Researcher: The target is 2-aminomuconate deaminase, with this sequence: MAINTDKAAKPVGKYVHAKEAGDLVFLSGVGPRHPETDEIPAGIEDQTHAVFSNVKAILEAANLSMSNVVDIMVFLTNMKDDFSRFNQIYAEYLDGFEVTRTTIEVGSLPTPISVEFKVVAQK

The starting binder is a nanobody: QLQLVESGGGLVQAGGSMRLSCAASGTIDFYFMGWHRQAPGKQRELVAKIFGTFTEYDDSVKGRFTISRDNTKNTVYLQMNSLKVEDTAVYYCAADSIYSGFPEYWGQGTQVTVSS

Modelled complex:
């Protein structure tokens, strides 16, 4: 029921990439770090692409895709400067899918990143 | 080092179709892959780019061109439909990493000529 993959950013603490609970699959918080080098893209656009790349890799390890996503909580560290650009890219990735969303600004995240997702999917 | 090889260019009549291919020597997973073109006497311009399922197109080709990829073959495609004489150019494949530690790569280019 626990899911891990080498194709997504490595955990920085005691957690798995995803865990199954009945028909639901809960992803741990997904940031934009490169899965091998730990590099973080410089700006919100490339960080958003990197987060989706990591989310897709974790879903694939669970034999799922973006079509299985039911809810995304988005954490931004700079809502004022980043939301509009983030939201445009987000809309492209979620085009054709019905997904609930909450977006909030937070003071900081465990790594020096601008965006992180908490994702719930359904089998 | 990522090497890019374009193929599929040539001569085509206006209104026709053509498919370009760009084969990469390694994984393209973390690159924005793109097609650029350079017409005689003009600057090189972005035509289309793709990262994962995210695509963007220049306004002049929207609805006529489709960029796609096959990660199992590390190959990017440009399907060009309803071709116009104005589409005549050398088409270049490019790879640009979303991470700061990866350099930019370019192919050698392939000629596309659209005749009336």
């Amino acid at each position: 029921m626990a899911i891990n993959t080498d194709k997504a950013a490595k955990p920085v603490g005691k957690y798995v990439h995803a865990k199954e609970a009945g028909d639901l699959v809960f992803l741990s918080g997904v940031g934009p770090r490169h899965p091998e080098t730990d590099e973080i893209p410089a700006g919100i656009e490339d960080q958003t692409h990197a987060v989706f790349s990591n989310v897709k890799a974790i879903l694939e390890a669970a034999n799922l895709s973006m079509s299985n996503v039911v809810d995304i909580m988005v954490f931004l560290t700079n809502m004022k400067d980043d939301f509009s650009r983030f939201n445009q890219i987000y809309a492209e990735y979620l085009d054709g899918f019905e997904v609930t969303r909450t977006t909030i600004e937070v003071g900081s995240l465990p790594t020096p990143i601008s965006v992180e997702f908490k994702v719930v999917a359904q089998k | 080092q990522l090497q890019l090889v374009e193929s599929g260019g040539g001569l085509v009549q206006a209104g026709g179709s053509m498919r370009l291919s760009c084969a990469a020597s390694g994984t393209i997973d973390f690159y924005f892959m793109g097609w650029h073109r350079q017409a005689p006497g003009k600057q090189r311009e972005l035509v289309a780019k793709i990262f994962g399922t995210f695509t963007e197109y220049d306004d002049s080709v929207k609805g006529r061109f489709t960029i796609s990829r096959d990660n199992t073959k590390n190959t990017v495609y440009l399907q060009m439909n309803s071709l116009k004489v104005e589409d005549t150019a050398v088409y270049y494949c490019a790879a640009d990493s979303i991470y700061s530690g990866f350099p930019e790569y370019w192919g050698q280019g392939t000629q596309v000529t659209v005749s009336s």

How does it sit on the target?

Modeller: All three CDR loops take part. With each chain numbered sequentially, not by an antibody scheme, CDR1 places F30 against target H34 and P35, and F32 against target H49. In CDR2, F51 meets target H49 and S53, T53 hydrogen-bonds to target K56, and F54 nestles among target H49, I89, E92 and Y93.

In CDR3, I98 rests on target D46, H49 and A50, all helical, while Y99 spans target A50 and the loop residues H34, E39 and P41. Binder G101 makes a backbone hydrogen bond to target E39, and binder F102 touches target H34. These structures are computed, not measured, and each outcome is inferred from how a structure prediction model scores the interface.

Researcher: What does the replacement Y99W do in CDR3?

Modeller: The variant is predicted to bind more weakly than the start. Tyrosine fits against target H34, E39, P41 and A50, whereas with tryptophan the binder has no reliable placement. The double ring may be too large for that space.

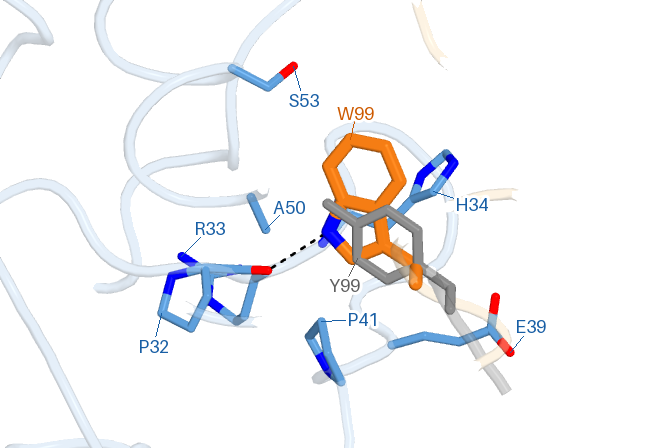
Y99W, with the old side chain in gray, the new one in orange, and target residues including H34, E39, P41 and A50 in blue. Dashes in these pictures mark polar contacts in a single prediction; only those that persist from model to model count as bonds in the text.

Researcher: And F51E, in CDR2?

Modeller: It scores below the start. Phenylalanine lies against target H49 and S53, and the glutamate variant cannot be placed with confidence. A charged, flexible side chain is probably a poor substitute for a flat ring on this helix.

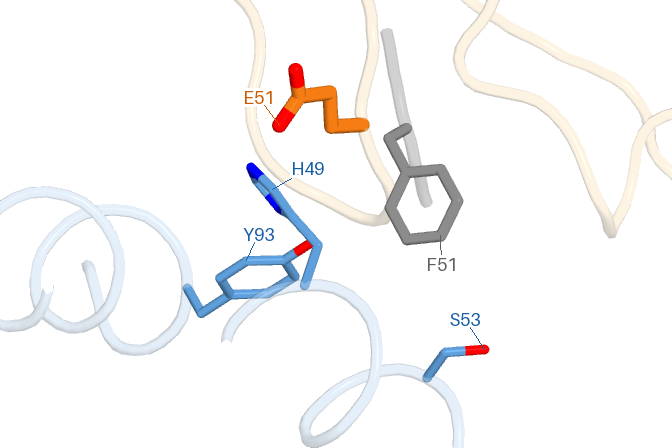
F51E laid onto the earlier design's pose, beside target H49, S53 and Y93.

Researcher: What about G52D, next door?

Modeller: This variant is predicted to bind more tightly and becomes the best design so far. Glycine has no lasting contact, but aspartate lies against target K56 and forms a salt bridge with it. Binder F51 loses its contact with target S53, so the new charge pair appears to outweigh that loss. D52 is carried forward.

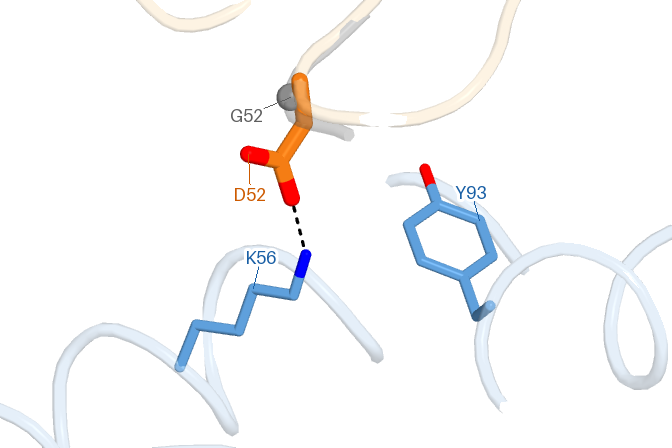
G52D with target K56 and Y93.

Researcher: On that background, what comes of I98V with Y99W?

Modeller: The pair is far inferior by the score. Beforehand, binder I98 covers target D46, H49 and A50, and binder Y99 reaches the adjoining loop; afterwards there is no dependable pose. Valine removes a carbon while tryptophan adds bulk, but this variant cannot separate their effects.

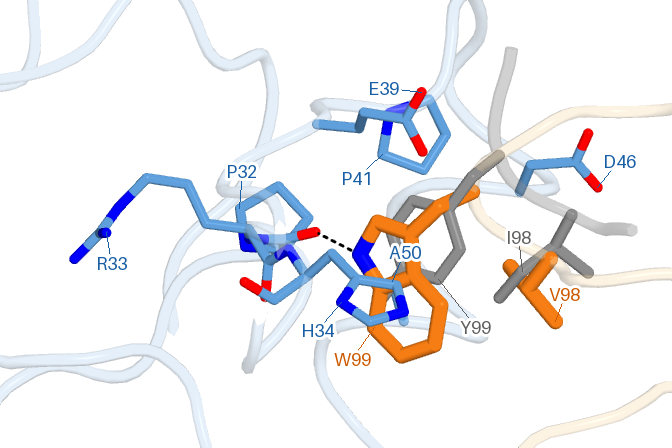
I98V and Y99W among target residues including H34, E39, P41, D46 and A50.

Researcher: How does D52T fare together with Y99D?

Modeller: It is expected to be a much weaker binder than the best design so far. Threonine lacks the charge for the salt bridge to target K56. Aspartate at binder position 99 removes the ring and would bring a negative charge near target E39. Either could hurt, though the pose is too uncertain to show new contacts.

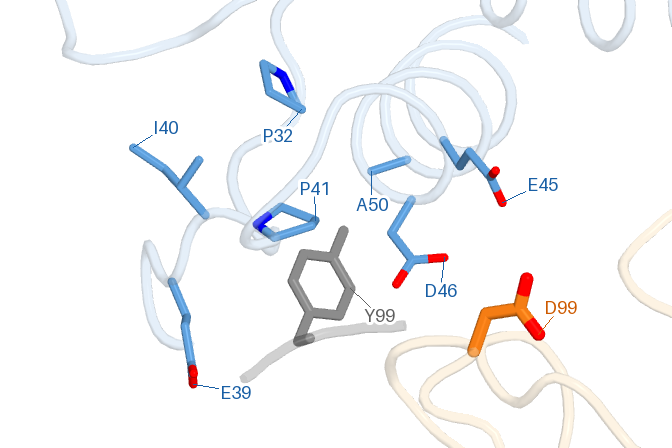
Y99D laid onto the earlier design's pose, near target E39, P41, D46 and A50.

Researcher: What happens with F51L?

Modeller: It is predicted to bind worse. In the best design so far, the ring leans on target H49; with leucine, no trustworthy arrangement emerges. Since leucine is also hydrophobic, the result suggests that the ring's shape or aromatic character matters beside the histidine.

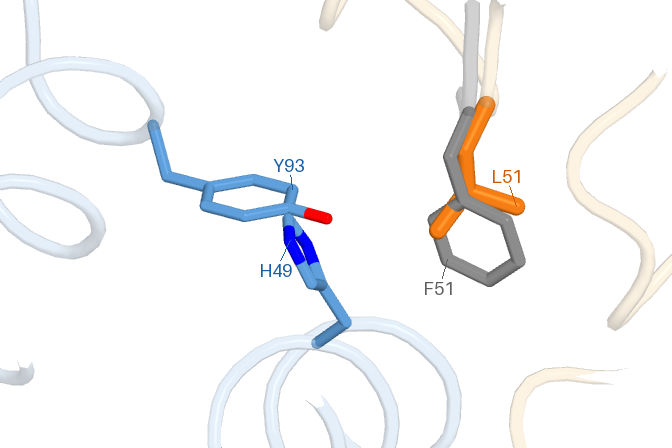
F51L beside target H49 and Y93.

Researcher: And Y99W alone, now that the binder has D52?

Modeller: That scores far below the best design so far. Tyrosine's contacts with target H34, E39, P41 and A50 again give way to an uncertain pose. Tryptophan is thus enough for a large drop on this background, and the earlier pairing says little about I98V.

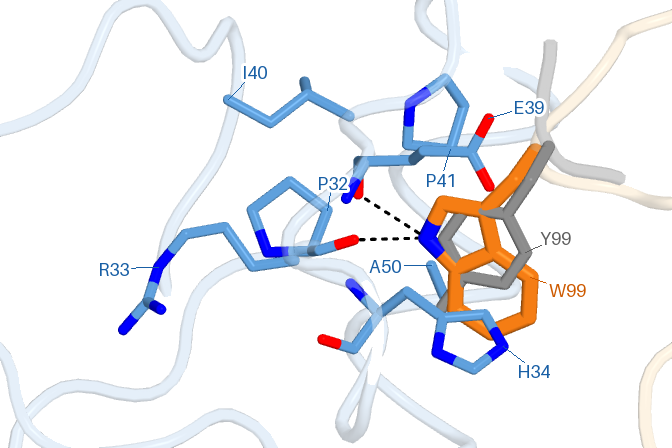
Y99W with target residues including R33, H34, E39, I40 and P41.

Researcher: What about I98H and F102Y, both in CDR3?

Modeller: Together they are predicted to bind far more weakly. In the best design so far, binder I98 sits on target D46, H49 and A50, and binder F102 now touches target E39. The variant has no reliable pose. A polar histidine ring may suit the isoleucine's site poorly, but the hydroxyl added at 102 could also contribute.

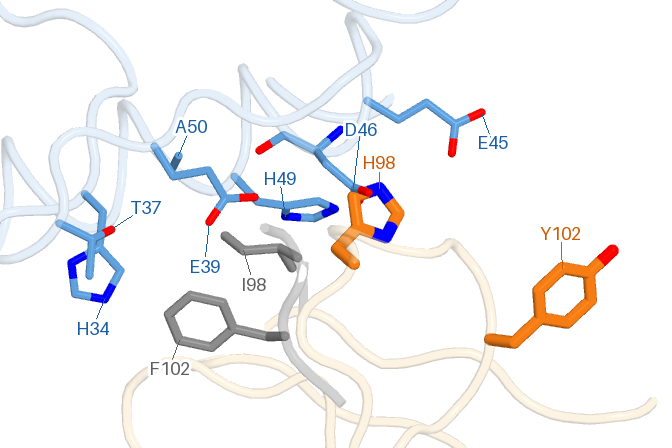
I98H and F102Y laid onto the earlier design's pose, with target H34, E39, D46, H49 and A50.

Researcher: Staying in that loop, what do S97N and F102N do?

Modeller: The variant is superior by the score, so both replacements join D52 in the best design so far. Binder position 97 has no persistent contact before or after, and position 102 gives up its contact with target E39. Elsewhere, binder K49 gains a salt bridge to target E45, although like charges also draw close: binder K49 to target R85, and binder E56 to target E45. The binder may settle a little differently, but these mixed changes do not clearly explain the gain, and neither replacement can be credited alone.

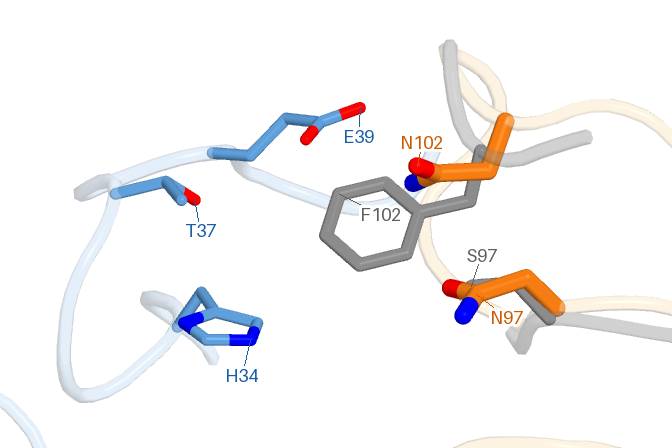
S97N and F102N with target H34, T37 and E39.

Researcher: From there, how does F30G with N102D compare?

Modeller: It is expected to be a weaker binder. Glycine loses the CDR1 ring's contacts with target H34 and P35, while binder position 102 makes no steady contact either way. In CDR2, D52 no longer lies snugly against target K56, and T53 loses its hydrogen bond to that lysine. Removing the ring may loosen the wider interface, though the added charge cannot be ruled out.

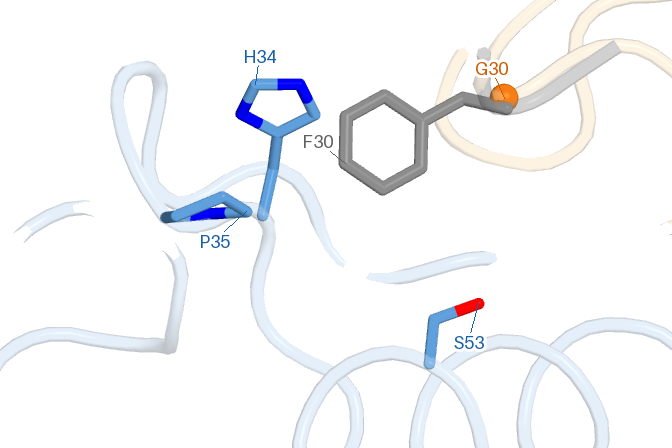
F30G near target H34, P35 and S53.

Researcher: What does I98N do by itself?

Modeller: It is predicted to bind much worse than the best design so far. Isoleucine supplies a branched hydrocarbon surface to target D46, H49 and A50, and the asparagine variant finds no convincing placement. The two are broadly similar in size, which points to a need for nonpolar packing here.

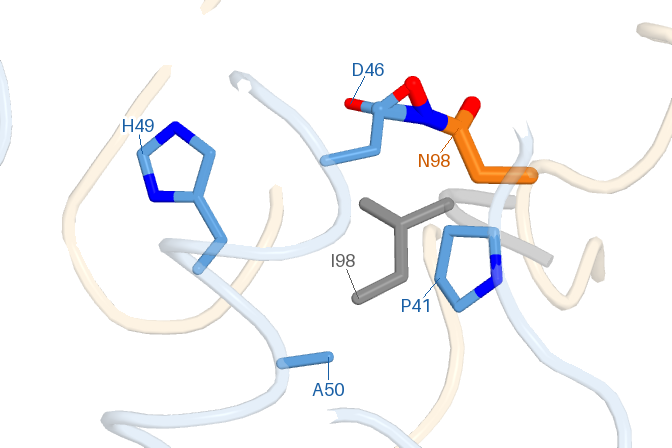
I98N with target P41, D46, H49 and A50.

Researcher: And F30L combined with S100F?

Modeller: That combination is inferior by the score. Leucine in CDR1 keeps the contact with target H34 but loses P35. In CDR3, serine only grazes target E39, whereas phenylalanine rests against it. Aromatic rings often sit well on proline and offer little to a carboxylate, so this may be a poor trade, but the two effects are not separated.

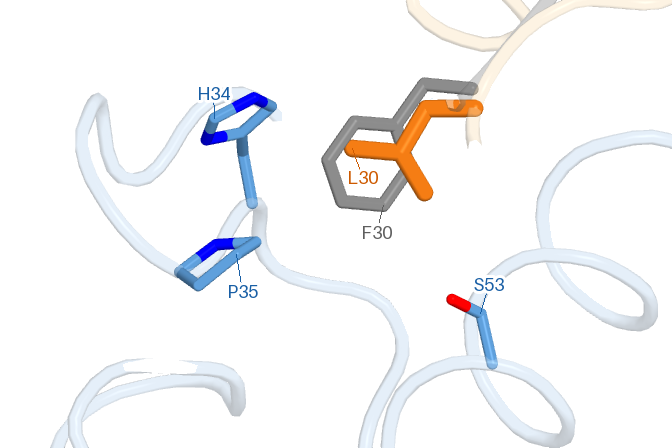
F30L beside target H34, P35 and S53.

Researcher: Back in CDR2, what about F51T?

Modeller: It scores far below the best design so far. The pose becomes uncertain, and small, polar threonine probably cannot cover target H49 as phenylalanine does. With the glutamate and leucine variants, this suggests a preference for an aromatic ring.

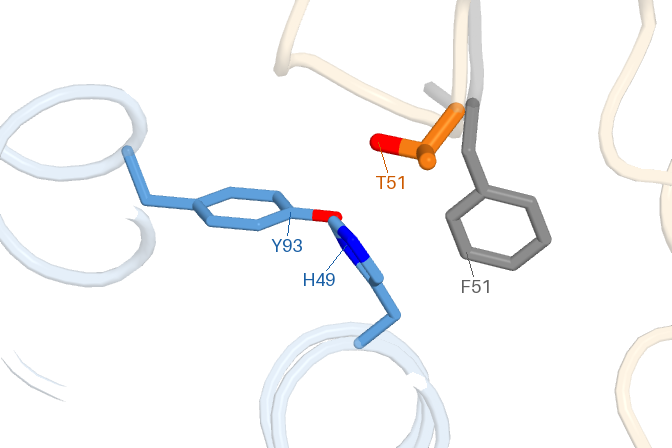
F51T laid onto the earlier design's pose, with target H49 and Y93.

Researcher: How does Y99L turn out?

Modeller: It is predicted to bind far more weakly. No dependable pose is left to show what leucine touches. It is shorter than tyrosine and has no flat face, so it may fail to span target H34, E39, P41 and A50.

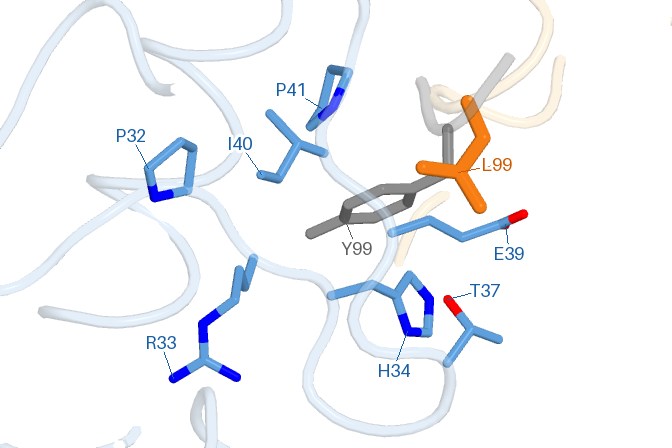
Y99L among target residues including R33, H34, E39 and P41.

Researcher: What about F32L in CDR1 with T55M in CDR2?

Modeller: This variant is expected to be a much stronger binder, and both replacements are carried into the best design so far. Binder F32 presses against target H49, whereas leucine only brushes target E45 and H49. At binder position 55, threonine and methionine alike just graze target E92. A smaller residue at 32 might ease crowding around the histidine, but the contacts do not explain so large a gain or show which replacement supplies it.

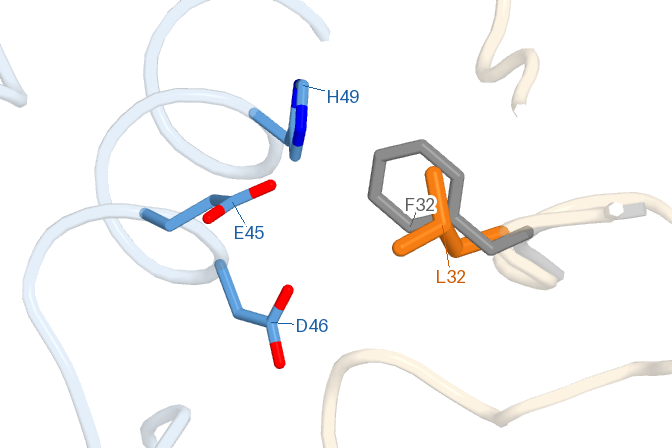
F32L with target E45, D46 and H49.

Researcher: And Y99F on that design?

Modeller: It scores about the same, so the best design so far keeps tyrosine. Phenylalanine preserves the contacts with target H34, E39, P41 and A50 and adds one with R33. The hydroxyl appears dispensable. Set beside tryptophan, aspartate and leucine, this suggests that a single six-membered aromatic ring is what fits.

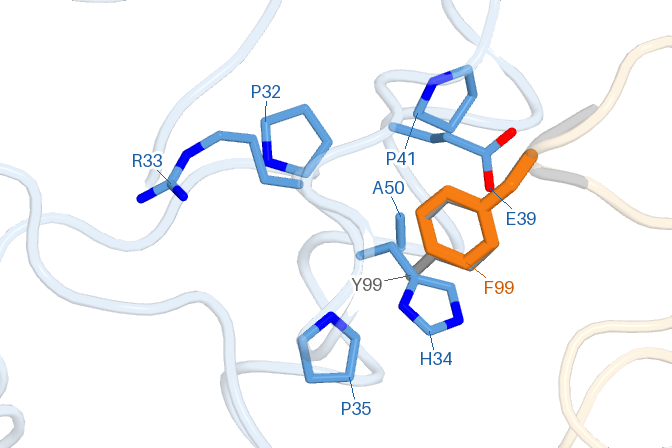
Y99F with target residues including R33, H34, E39, P41 and A50.

Researcher: What happens with D52Q and I98W together?

Modeller: The variant is predicted to bind far worse and is not kept. Neutral glutamine cannot reproduce the salt bridge to target K56, and tryptophan may be too bulky for the isoleucine's place on target D46, H49 and A50. The pose is unreliable, and either replacement could be responsible.

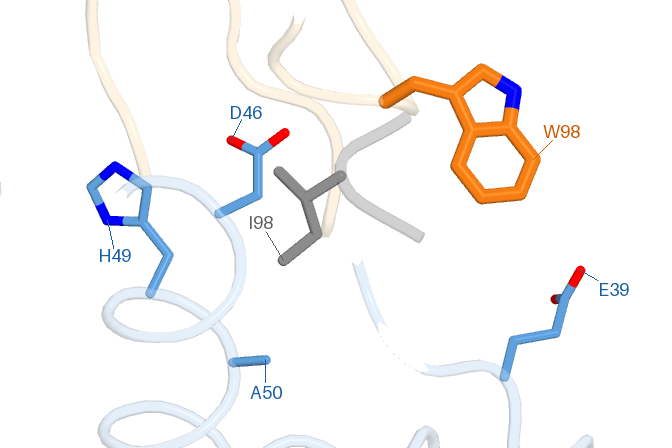
I98W laid onto the earlier design's pose, near target E39, D46, H49 and A50.

Researcher: Which design ranks highest overall?

Modeller: The one carrying F32L, G52D, T55M, S97N and F102N: QLQLVESGGGLVQAGGSMRLSCAASGTIDFYLMGWHRQAPGKQRELVAKIFDTFMEYDDSVKGRFTISRDNTKNTVYLQMNSLKVEDTAVYYCAADNIYSGNPEYWGQGTQVTVSS

It is predicted to bind far more tightly than the start, with a confidently modelled interface.

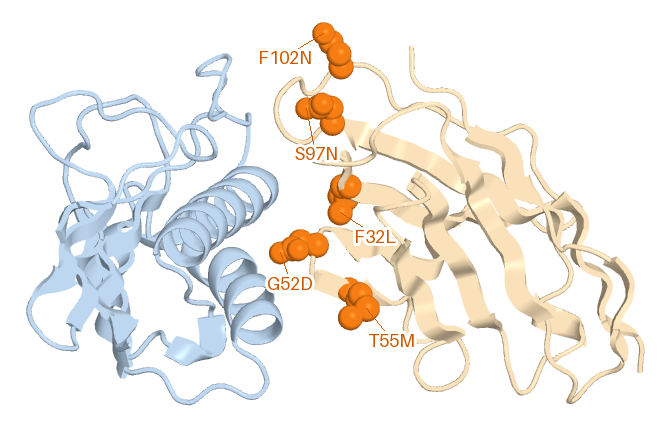
The whole final complex, with the target in pale blue, the binder in pale orange, and side chains that differ from the start as orange spheres.

Researcher: So what does this target want from a binder?

Modeller: The predictions favor a hydrophobic core with complementary charges around it. On the binder, that means phenylalanine at 51 against target H49, isoleucine at 98 on target D46, H49 and A50, and tyrosine or phenylalanine at 99 between the target's loop and helix. Binder F30 on target H34 and P35 seems worth keeping, though it changes only in paired replacements. Binder F54 contacts target H49, I89, E92 and Y93, but no variant tests it.

Among polar contacts, the clearest preference is aspartate at binder position 52, pairing with target K56 beside the hydrogen bond from binder T53. The final model also has salt bridges from binder K49 to target E45 and from binder E56 to target R85, neither tested directly. Leucine at 32 with methionine at 55, and asparagines at 97 and 102, are favored as pairs.

The predictions argue against losing the ring at binder position 51, making 98 polar, or giving 99 either a larger ring or no ring at all.